# Designing a minibinder for a bacterial BRCT domain-containing protein

Our target is a bacterial BRCT domain-containing protein.

Target sequence: MKDSYLVSDIFDNLSFVFTGSLEKLKRNDAKNIVELNGGRVSSSVSKNTSFLVAGSSAGSKLKKAQELGVKVITEFDFLKMIENE

Starting binder sequence: SVDYEEVRESIEAIKNGDEPFLAVAYKNDDGNDVIIEFYSEDGLIYIELALYSKDPKAPYAGYAIKQQQVIFPDTVSLEVIVEEVERIIRRDFQ

The two are predicted to dock like this:
């Protein structure tokens, strides 16, 4: 069984990496939100990563994302993306 | 080269609840970047390791060459966690 039912497709073809300490979401909850809306989550940043969501104390993955030109957003920015579905 | 004392101290701080998140970064023996992240959630300790190629001409330049996630219940002793993480580093990330 490879997929669950989607809530939406707002993250279709998008990939996310989370780093640092999130204030409102647990990492597993954030992953579920991305996947339920058609996206993917990875533990490592690549040049094809769509967004790095940086919480507090973010460091090494943030630097890697900057080196690769990956867009960095905050947890607040991430939550805004799903608020206006 | 990895600082094994820093790795141990990071695991200990996460396990004790002193820090919600920590990361260690170093260059491996080939000069590639290694990033290790440590955090805890819901009674579990997560350790995520990734090795990135520095070679811009590699087929997947900008992708992790290797990555591994290791998860322990926070009730597992510090020594058991440290021994397993150090074994993984020596095998695949040194």
């Amino acid at each position: 069984m490879k997929d669950s039912y989607l809530v939406s497709d707002i993250f279709d073809n998008l990939s996310f990496v989370f780093t640092g300490s999130l204030e409102k979401l647990k990492r597993n909850d954030a992953k579920n939100i991305v996947e339920l809306n058609g996206g993917r989550v990875s533990s490592s940043v690549s040049k094809n990563t769509s967004f790095l969501v940086a919480g507090s104390s973010a460091g090494s993955k943030l630097k890697k994302a900057q080196e690769l030109g990956v867009k960095v957003i905050t947890e607040f920015d991430f939550l805004k993306m799903i608020e206006n579905e | 080269s990895v600082d094994y004392e820093e790795v141990r101290e990071s695991i200990e701080a996460i396990k004790n609840g002193d820090e919600p998140f920590l990361a260690v970064a170093y260059k491996n023996d080939d000069g590639n970047d290694v990033i290790i992240e440590f955090y805890s959630e819901d009674g579990l300790i997560y350790i995520e390791l990734a090795l990135y190629s520095k070679d811009p001409k590699a087929p997947y330049a900008g992708y992790a060459i290797k990555q591994q996630q290791v998860i322990f219940p926070d009730t597992v002793s510090l020594e058991v966690i440290v021994e397993e993480v150090e074994r993984i580093i020596r095998r695949d990330f040194q």

Every structure and effect we discuss is computed, by comparing predicted interfaces, and none is measured.

## Trial 1: F21Q and Y39E

For binding to the target, F21Q with Y39E is predicted to be detrimental. Both replace aromatic side chains on the binder's strands with polar ones. Neither the starting design nor this variant has a reliable placement on the target, so contacts cannot tell us why. We keep the starting design as the parent sequence.

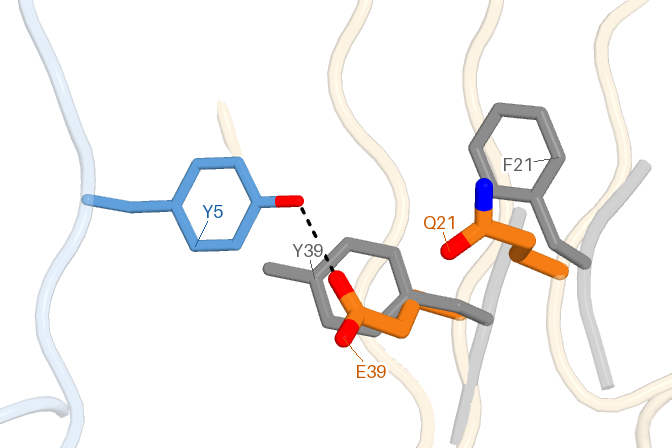
F21Q and Y39E with target Y5, the old binder laid onto the new pose, showing old side chains in gray, new ones in orange and target residues in blue. The close-ups each come from a single predicted structure, whose polar contacts are dashed; the text counts only contacts that most of the models share.

## Trial 2: E37D

The expected effect of E37D is that binding gets weaker. This substitution, in the binder's second strand, keeps the negative charge but shortens the side chain. Lost reach is a possible reason, though the pose remains too uncertain to say.

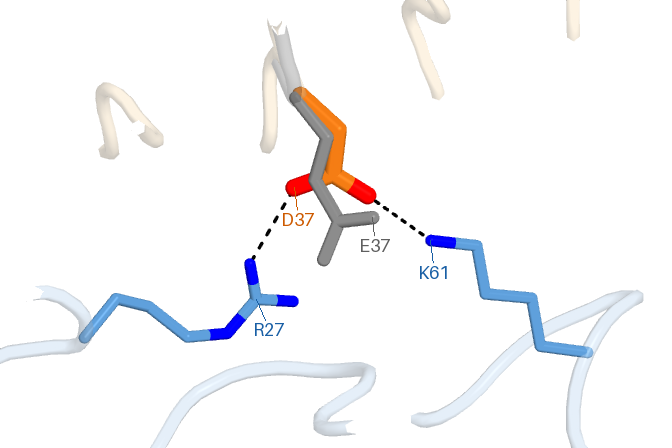
E37D with target R27 and K61, the old binder laid onto the new pose.

## Trial 3: P20R and Y39F

For P20R with Y39F, the predicted effect on binding is essentially null. A loop proline becomes a flexible, positive arginine, and a strand tyrosine loses its hydroxyl. We still have no dependable pose to interpret, and the parent sequence stays.

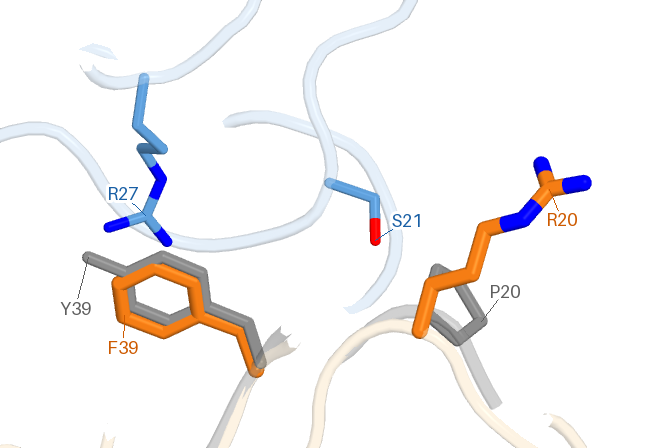
P20R and Y39F with target S21 and R27.

## Trial 4: S10T and K15H

For binding, S10T with K15H is modelled as roughly neutral. Both substitutions lie in the binder's first helix, and the model still cannot place the binder with confidence. We leave them behind.

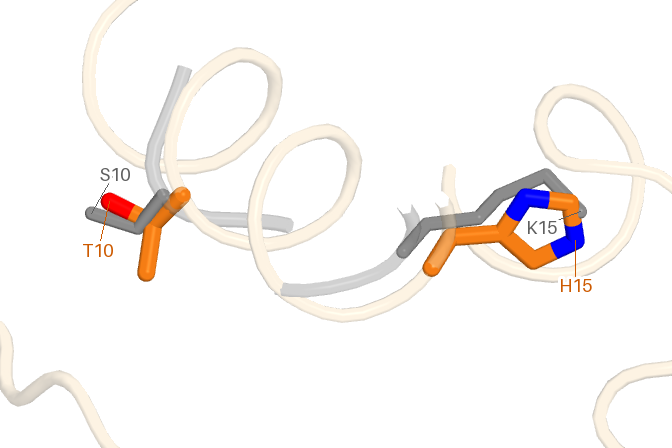
S10T and K15H, with no target residue close enough to draw.

## Trial 5: D30K and Q67E

The expected effect of D30K with Q67E is that binding gets stronger, and we now have a pose we can read. Binder E67, in the fourth strand, hydrogen-bonds to target S43 and S44 and rests against S44. A carboxylate is a good acceptor for serine hydroxyls, so this may help fix the binder in place. Binder K30, in a loop, makes no lasting contact, but the two substitutions arrive together and we cannot divide the credit. This variant becomes the parent sequence.

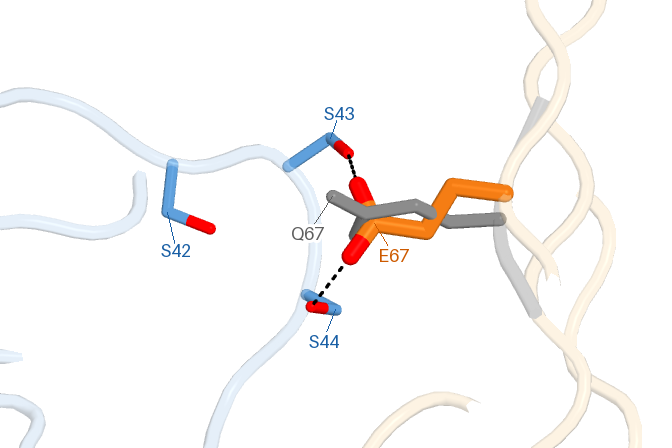
Q67E with target S42, S43 and S44.

## Trial 6: A25H

For A25H, the predicted effect is unfavorable. The alanine in the binder's first strand only grazes target S60, whereas histidine presses against it. Some contacts appear elsewhere, including a salt bridge from binder E48 to target K61. But binder E37 loses its salt bridge to target R27, and binder Y60 leaves target S46 and K47. The bulkier ring seems to shift the interface at a net cost, so we keep alanine.

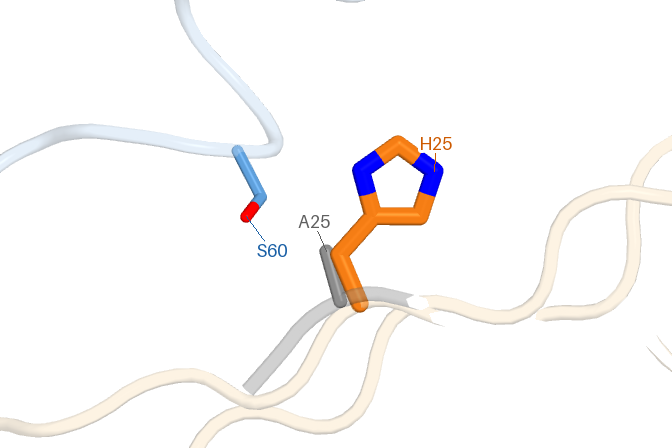
A25H with target S60.

## Trial 7: Q69N

For binding, Q69N is predicted to be beneficial. The glutamine in the binder's fourth strand has no persistent contact, while the shorter asparagine just reaches target S43. Elsewhere, binder E48 gains a salt bridge to target K61. That bridge also appears with A25H, so it is no guarantee of improvement. Perhaps the smaller amide lets the sheet settle without disturbing other contacts. We carry N69 forward.

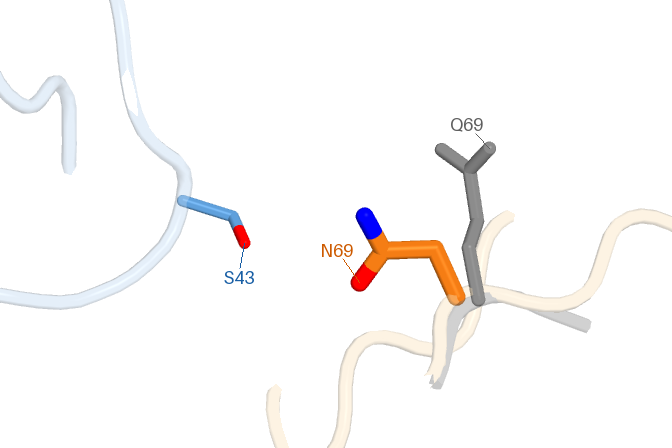
Q69N with target S43.

## Trial 8: F21M and E48S

The expected effect of F21M with E48S is that binding gets much weaker. In the parent sequence, binder F21 lies against target G20, S21 and S57, small residues that leave room for a flat ring. Binder E48, in the third strand, pairs with target K61. With both ring and charge removed, the pose is no longer reliable. Either loss could be responsible, and we keep both original residues.

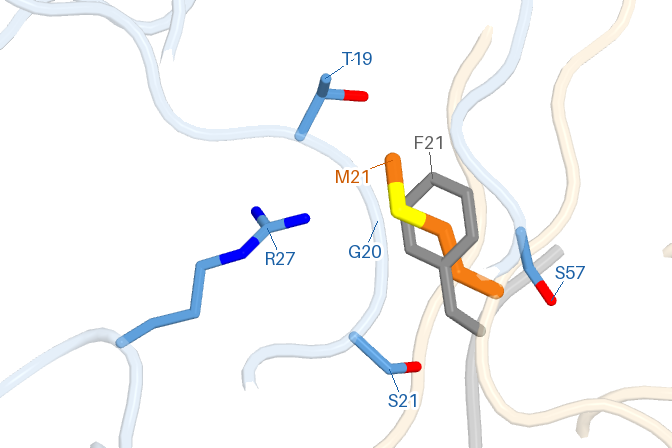
F21M with target T19, G20, S21, R27 and S57.

## Trial 9: A58V and A61G

For A58V with A61G, the modelled effect is about null. Both sit in a binder loop. Position 58 makes no regular contact as alanine or valine, and glycine at 61 gives up only a light touch on target L68. Binder E48 picks up packing against target S43. These loop side chains appear peripheral, and the parent sequence stands.

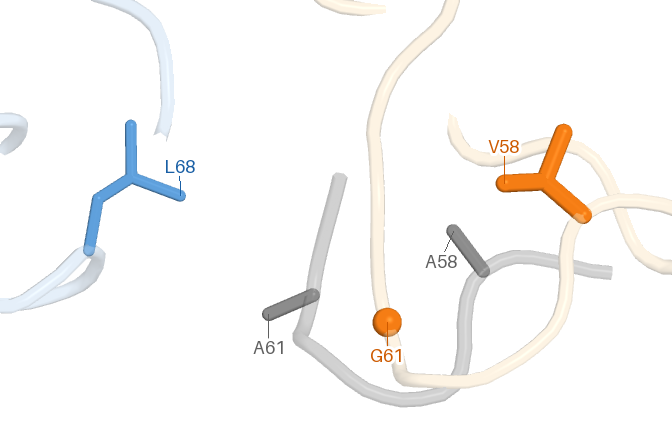
A61G and A58V with target L68.

## Trial 10: S10T and A50I

For binding, S10T with A50I is predicted to be detrimental. Binder position 10 stays out of contact. In the third strand, A50 only brushes target S44, while isoleucine packs against both S43 and S44. Meanwhile, binder E67 loses its hydrogen bond to target S43. A branched hydrocarbon may crowd this polar patch, although we have not tested it alone. We drop the pair.

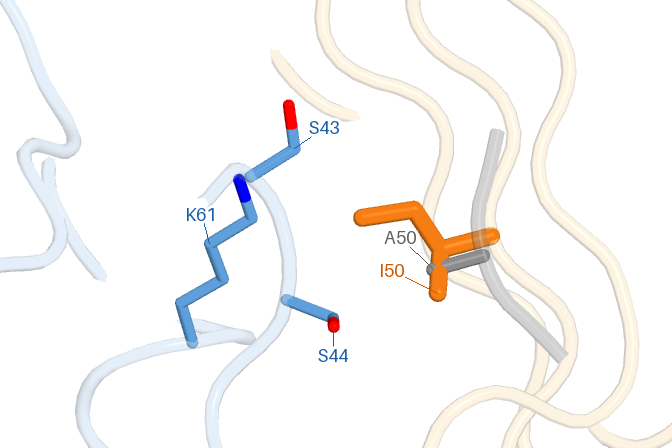
A50I with target S43, S44 and K61.

## Trial 11: Y52F and I65L

The expected effect of Y52F with I65L is that binding gets far weaker. Binder Y52, in the third strand, packs against target S44 and K64 and hydrogen-bonds to the backbone of V45. Binder I65, in the fourth, leans on target S46. Phenylalanine lacks the tyrosine hydroxyl, and leucine moves the branch point of the side chain. These changes look conservative, yet the model loses its confident placement. The missing hydroxyl is a plausible cause, but we cannot separate the two.

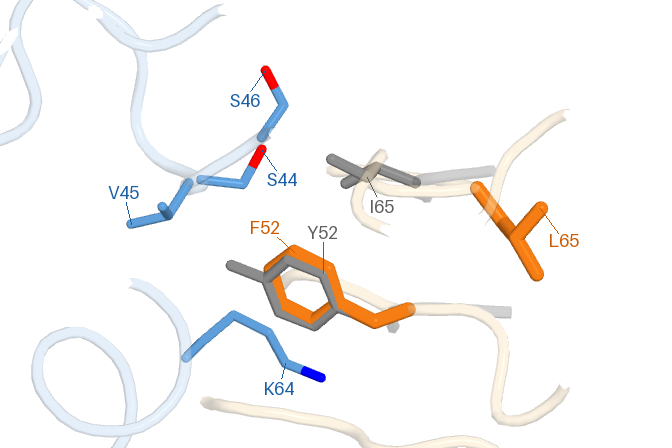
Y52F and I65L with target S44, V45, S46 and K64.

## Trial 12: P20T and E41Q

For P20T with E41Q, the predicted effect is unfavorable. Binder loop position 20 trades packing on target S21 for a hydrogen bond to it. At the end of the second strand, Q41 retains the glutamate's contacts with target K26 and the R27 backbone, but loses the hydrogen bond to N28. Removing a negative charge beside two basic residues may be costly, as may losing proline's rigidity. Neither substitution is kept.

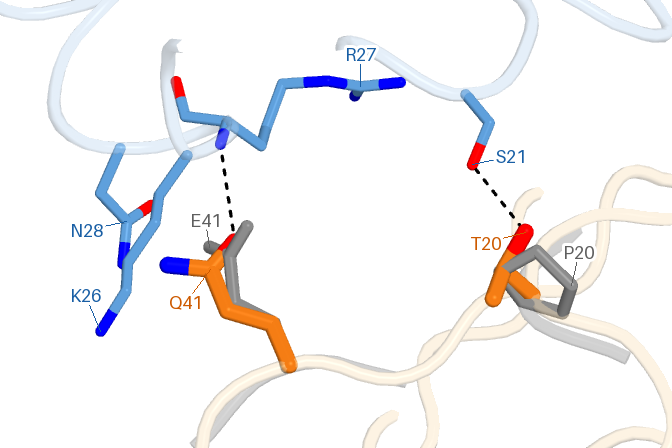
E41Q and P20T with target S21, K26, R27 and N28.

## Trial 13: A13K and A23D

For binding, A13K with A23D is predicted to be beneficial. Binder position 13, in the helix, has no steady contact either way. In the first strand, A23 scarcely meets target S60, but aspartate packs against it and hydrogen-bonds to both its side chain and backbone. S60 lies near the start of a helix, where exposed backbone amides often welcome a carboxylate.

Elsewhere, binder G62 forms a backbone hydrogen bond with target K47, and binder Y63 engages target S46 and N48. Binder I35 and E37 lose contacts with target K61 and R27, respectively. D23 offers the more visible explanation, without being isolated, and both substitutions join the parent sequence.

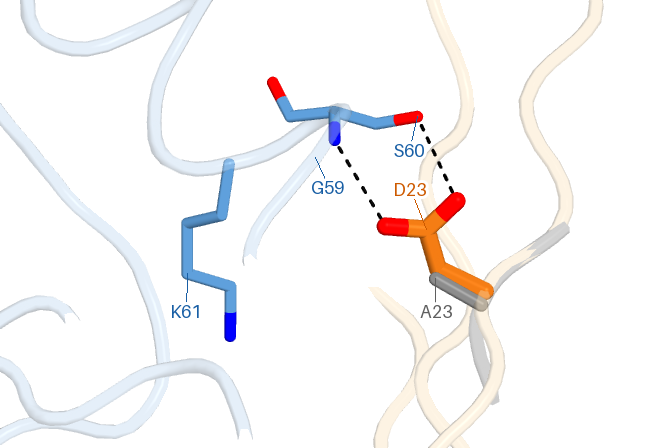
A23D with target G59, S60 and K61.

## Trial 14: D23T and E48Q

The expected effect of D23T with E48Q is that binding gets much weaker. Binder T23 loses the hydrogen bonds to target S60, and binder Q48 lies against target S43 in place of the salt bridge to K61. The backbone bond from binder G62 to target K47 also goes, and new packing by binder Y63 and I65 does not compensate. This is our second large setback involving E48, which suggests its charge matters, though each time another residue changes too.

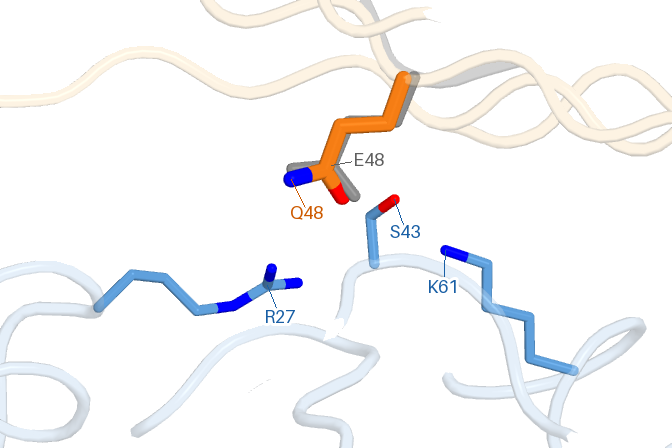
E48Q with target R27, S43 and K61.

## Trial 15: A50S and A58S

For A50S with A58S, the predicted effect is favorable. Binder S50 lightly touches target S44, as alanine does, and now also K61, while binder S58 makes no stable contact. Binder I35 regains its packing on target K61, and binder D33 stops packing on target K64. A small polar residue may suit position 50 better than isoleucine, but these modest changes do not clearly explain the gain. We carry both serines forward.

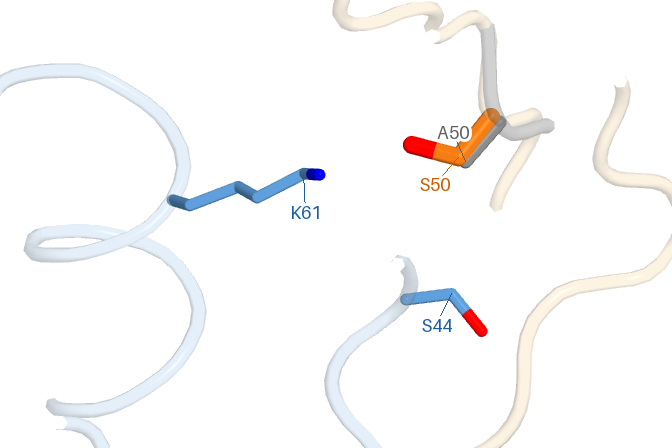
A50S with target S44 and K61.

## Trial 16: S10T and K57N

For binding, S10T with K57N is modelled as detrimental. Neither binder position, one in the helix and one in a loop, holds a contact before or after. Binder P20 loses its packing on target S21, and binder I35 moves from target K61 to K64. The effect is presumably indirect, and the parent sequence stays.

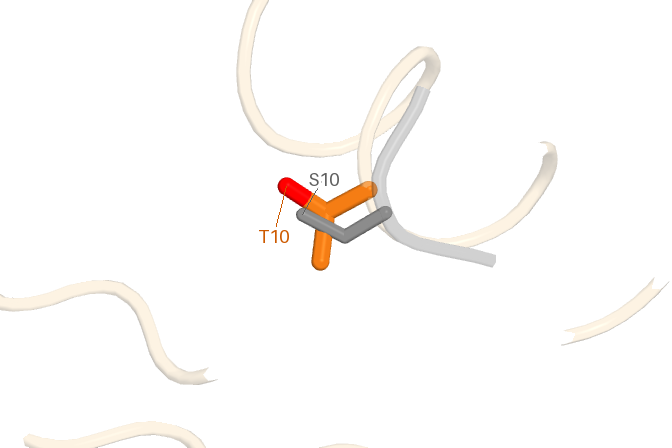
S10T, with no target residue close enough to draw.

## Trial 17: A25L and E67Q

The expected effect of A25L with E67Q is that binding gets weaker. Binder L25, like alanine, only skims target S60. Binder Q67 keeps a hydrogen bond to target S44 but loses those to S43 and the S44 backbone. That fits a preference for a carboxylate here, although extra bulk at position 25 is also unfavorable in trial 6. We keep A25 and E67.

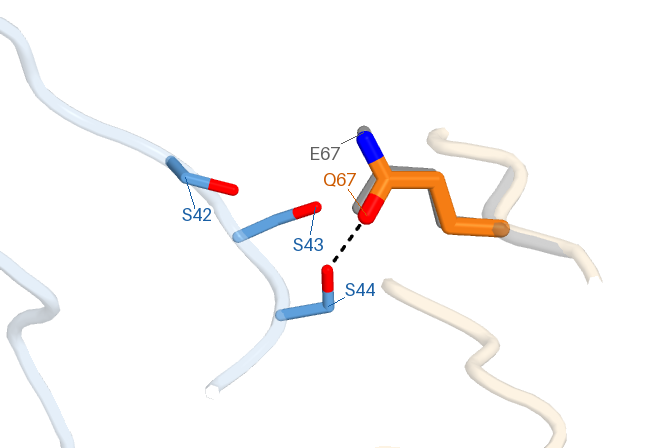
E67Q with target S42, S43 and S44.

## Trial 18: D33E and E37D

For D33E with E37D, the predicted effect is unfavorable. Both second-strand acids keep their partners. Binder position 33 still pairs with target K64, close to the like charge of target E67, and binder position 37 still engages target T19 and K61. Binder I35 shifts from target K61 to K64, and binder D23 gains contacts with target G59. The contacts give no clear cause, though E37D alone also fares worse in trial 2. We discard the pair.

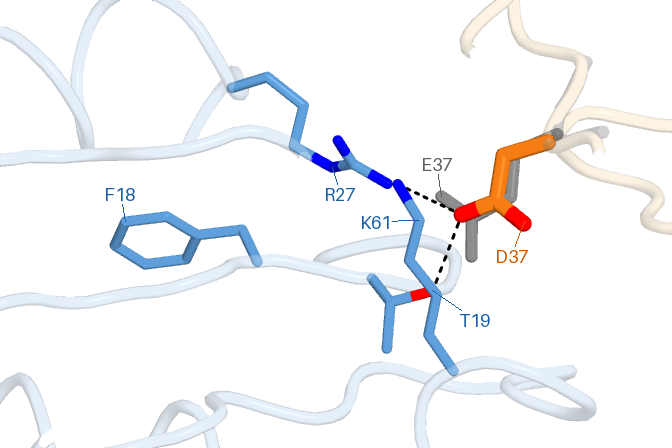
E37D with target F18, T19, R27 and K61.

## What this target wants from a binder

Our best design comes from trial 15 and carries A13K, A23D, D30K, A50S, A58S, Q67E and Q69N. It is predicted to bind far better than the starting design, with a confidently modelled interface.

Final binder sequence: SVDYEEVRESIEKIKNGDEPFLDVAYKNDKGNDVIIEFYSEDGLIYIELSLYSKDPKSPYAGYAIKEQNVIFPDTVSLEVIVEEVERIIRRDFQ

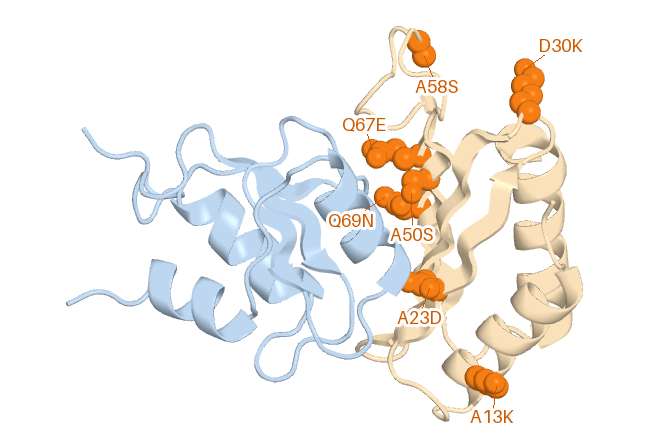
The whole final complex, with the target in pale blue, the binder in pale orange and side chains that differ from the start as orange spheres.

The predictions favor a sheet that presents acids to the target's lysines. Binder E37 and E48 pair with target K61, binder D33 with target K64, and binder D42 with target K26. They also favor carboxylates at polar sites: binder D23 at target S60, binder E41 at target R27 and N28, and binder E67 at target S43 and S44. The short amide of binder N69 adds a hydrogen bond to target S43.

Aromatic residues supply much of the modelled packing. Binder F21 covers target G20, S21 and S57, and binder Y39 rests on target R27. Binder Y52 and Y63 combine packing with hydrogen bonds along the target's loop from S44 to N48. Binder P20, I35 and the G62 backbone complete the interface.

The predictions favor small residues at binder positions 25 and 50, and argue against neutralizing the interface acids, shortening E37, or replacing F21 or Y52. Most of that evidence comes from paired substitutions, so the overall pattern is firmer than the case for any single position.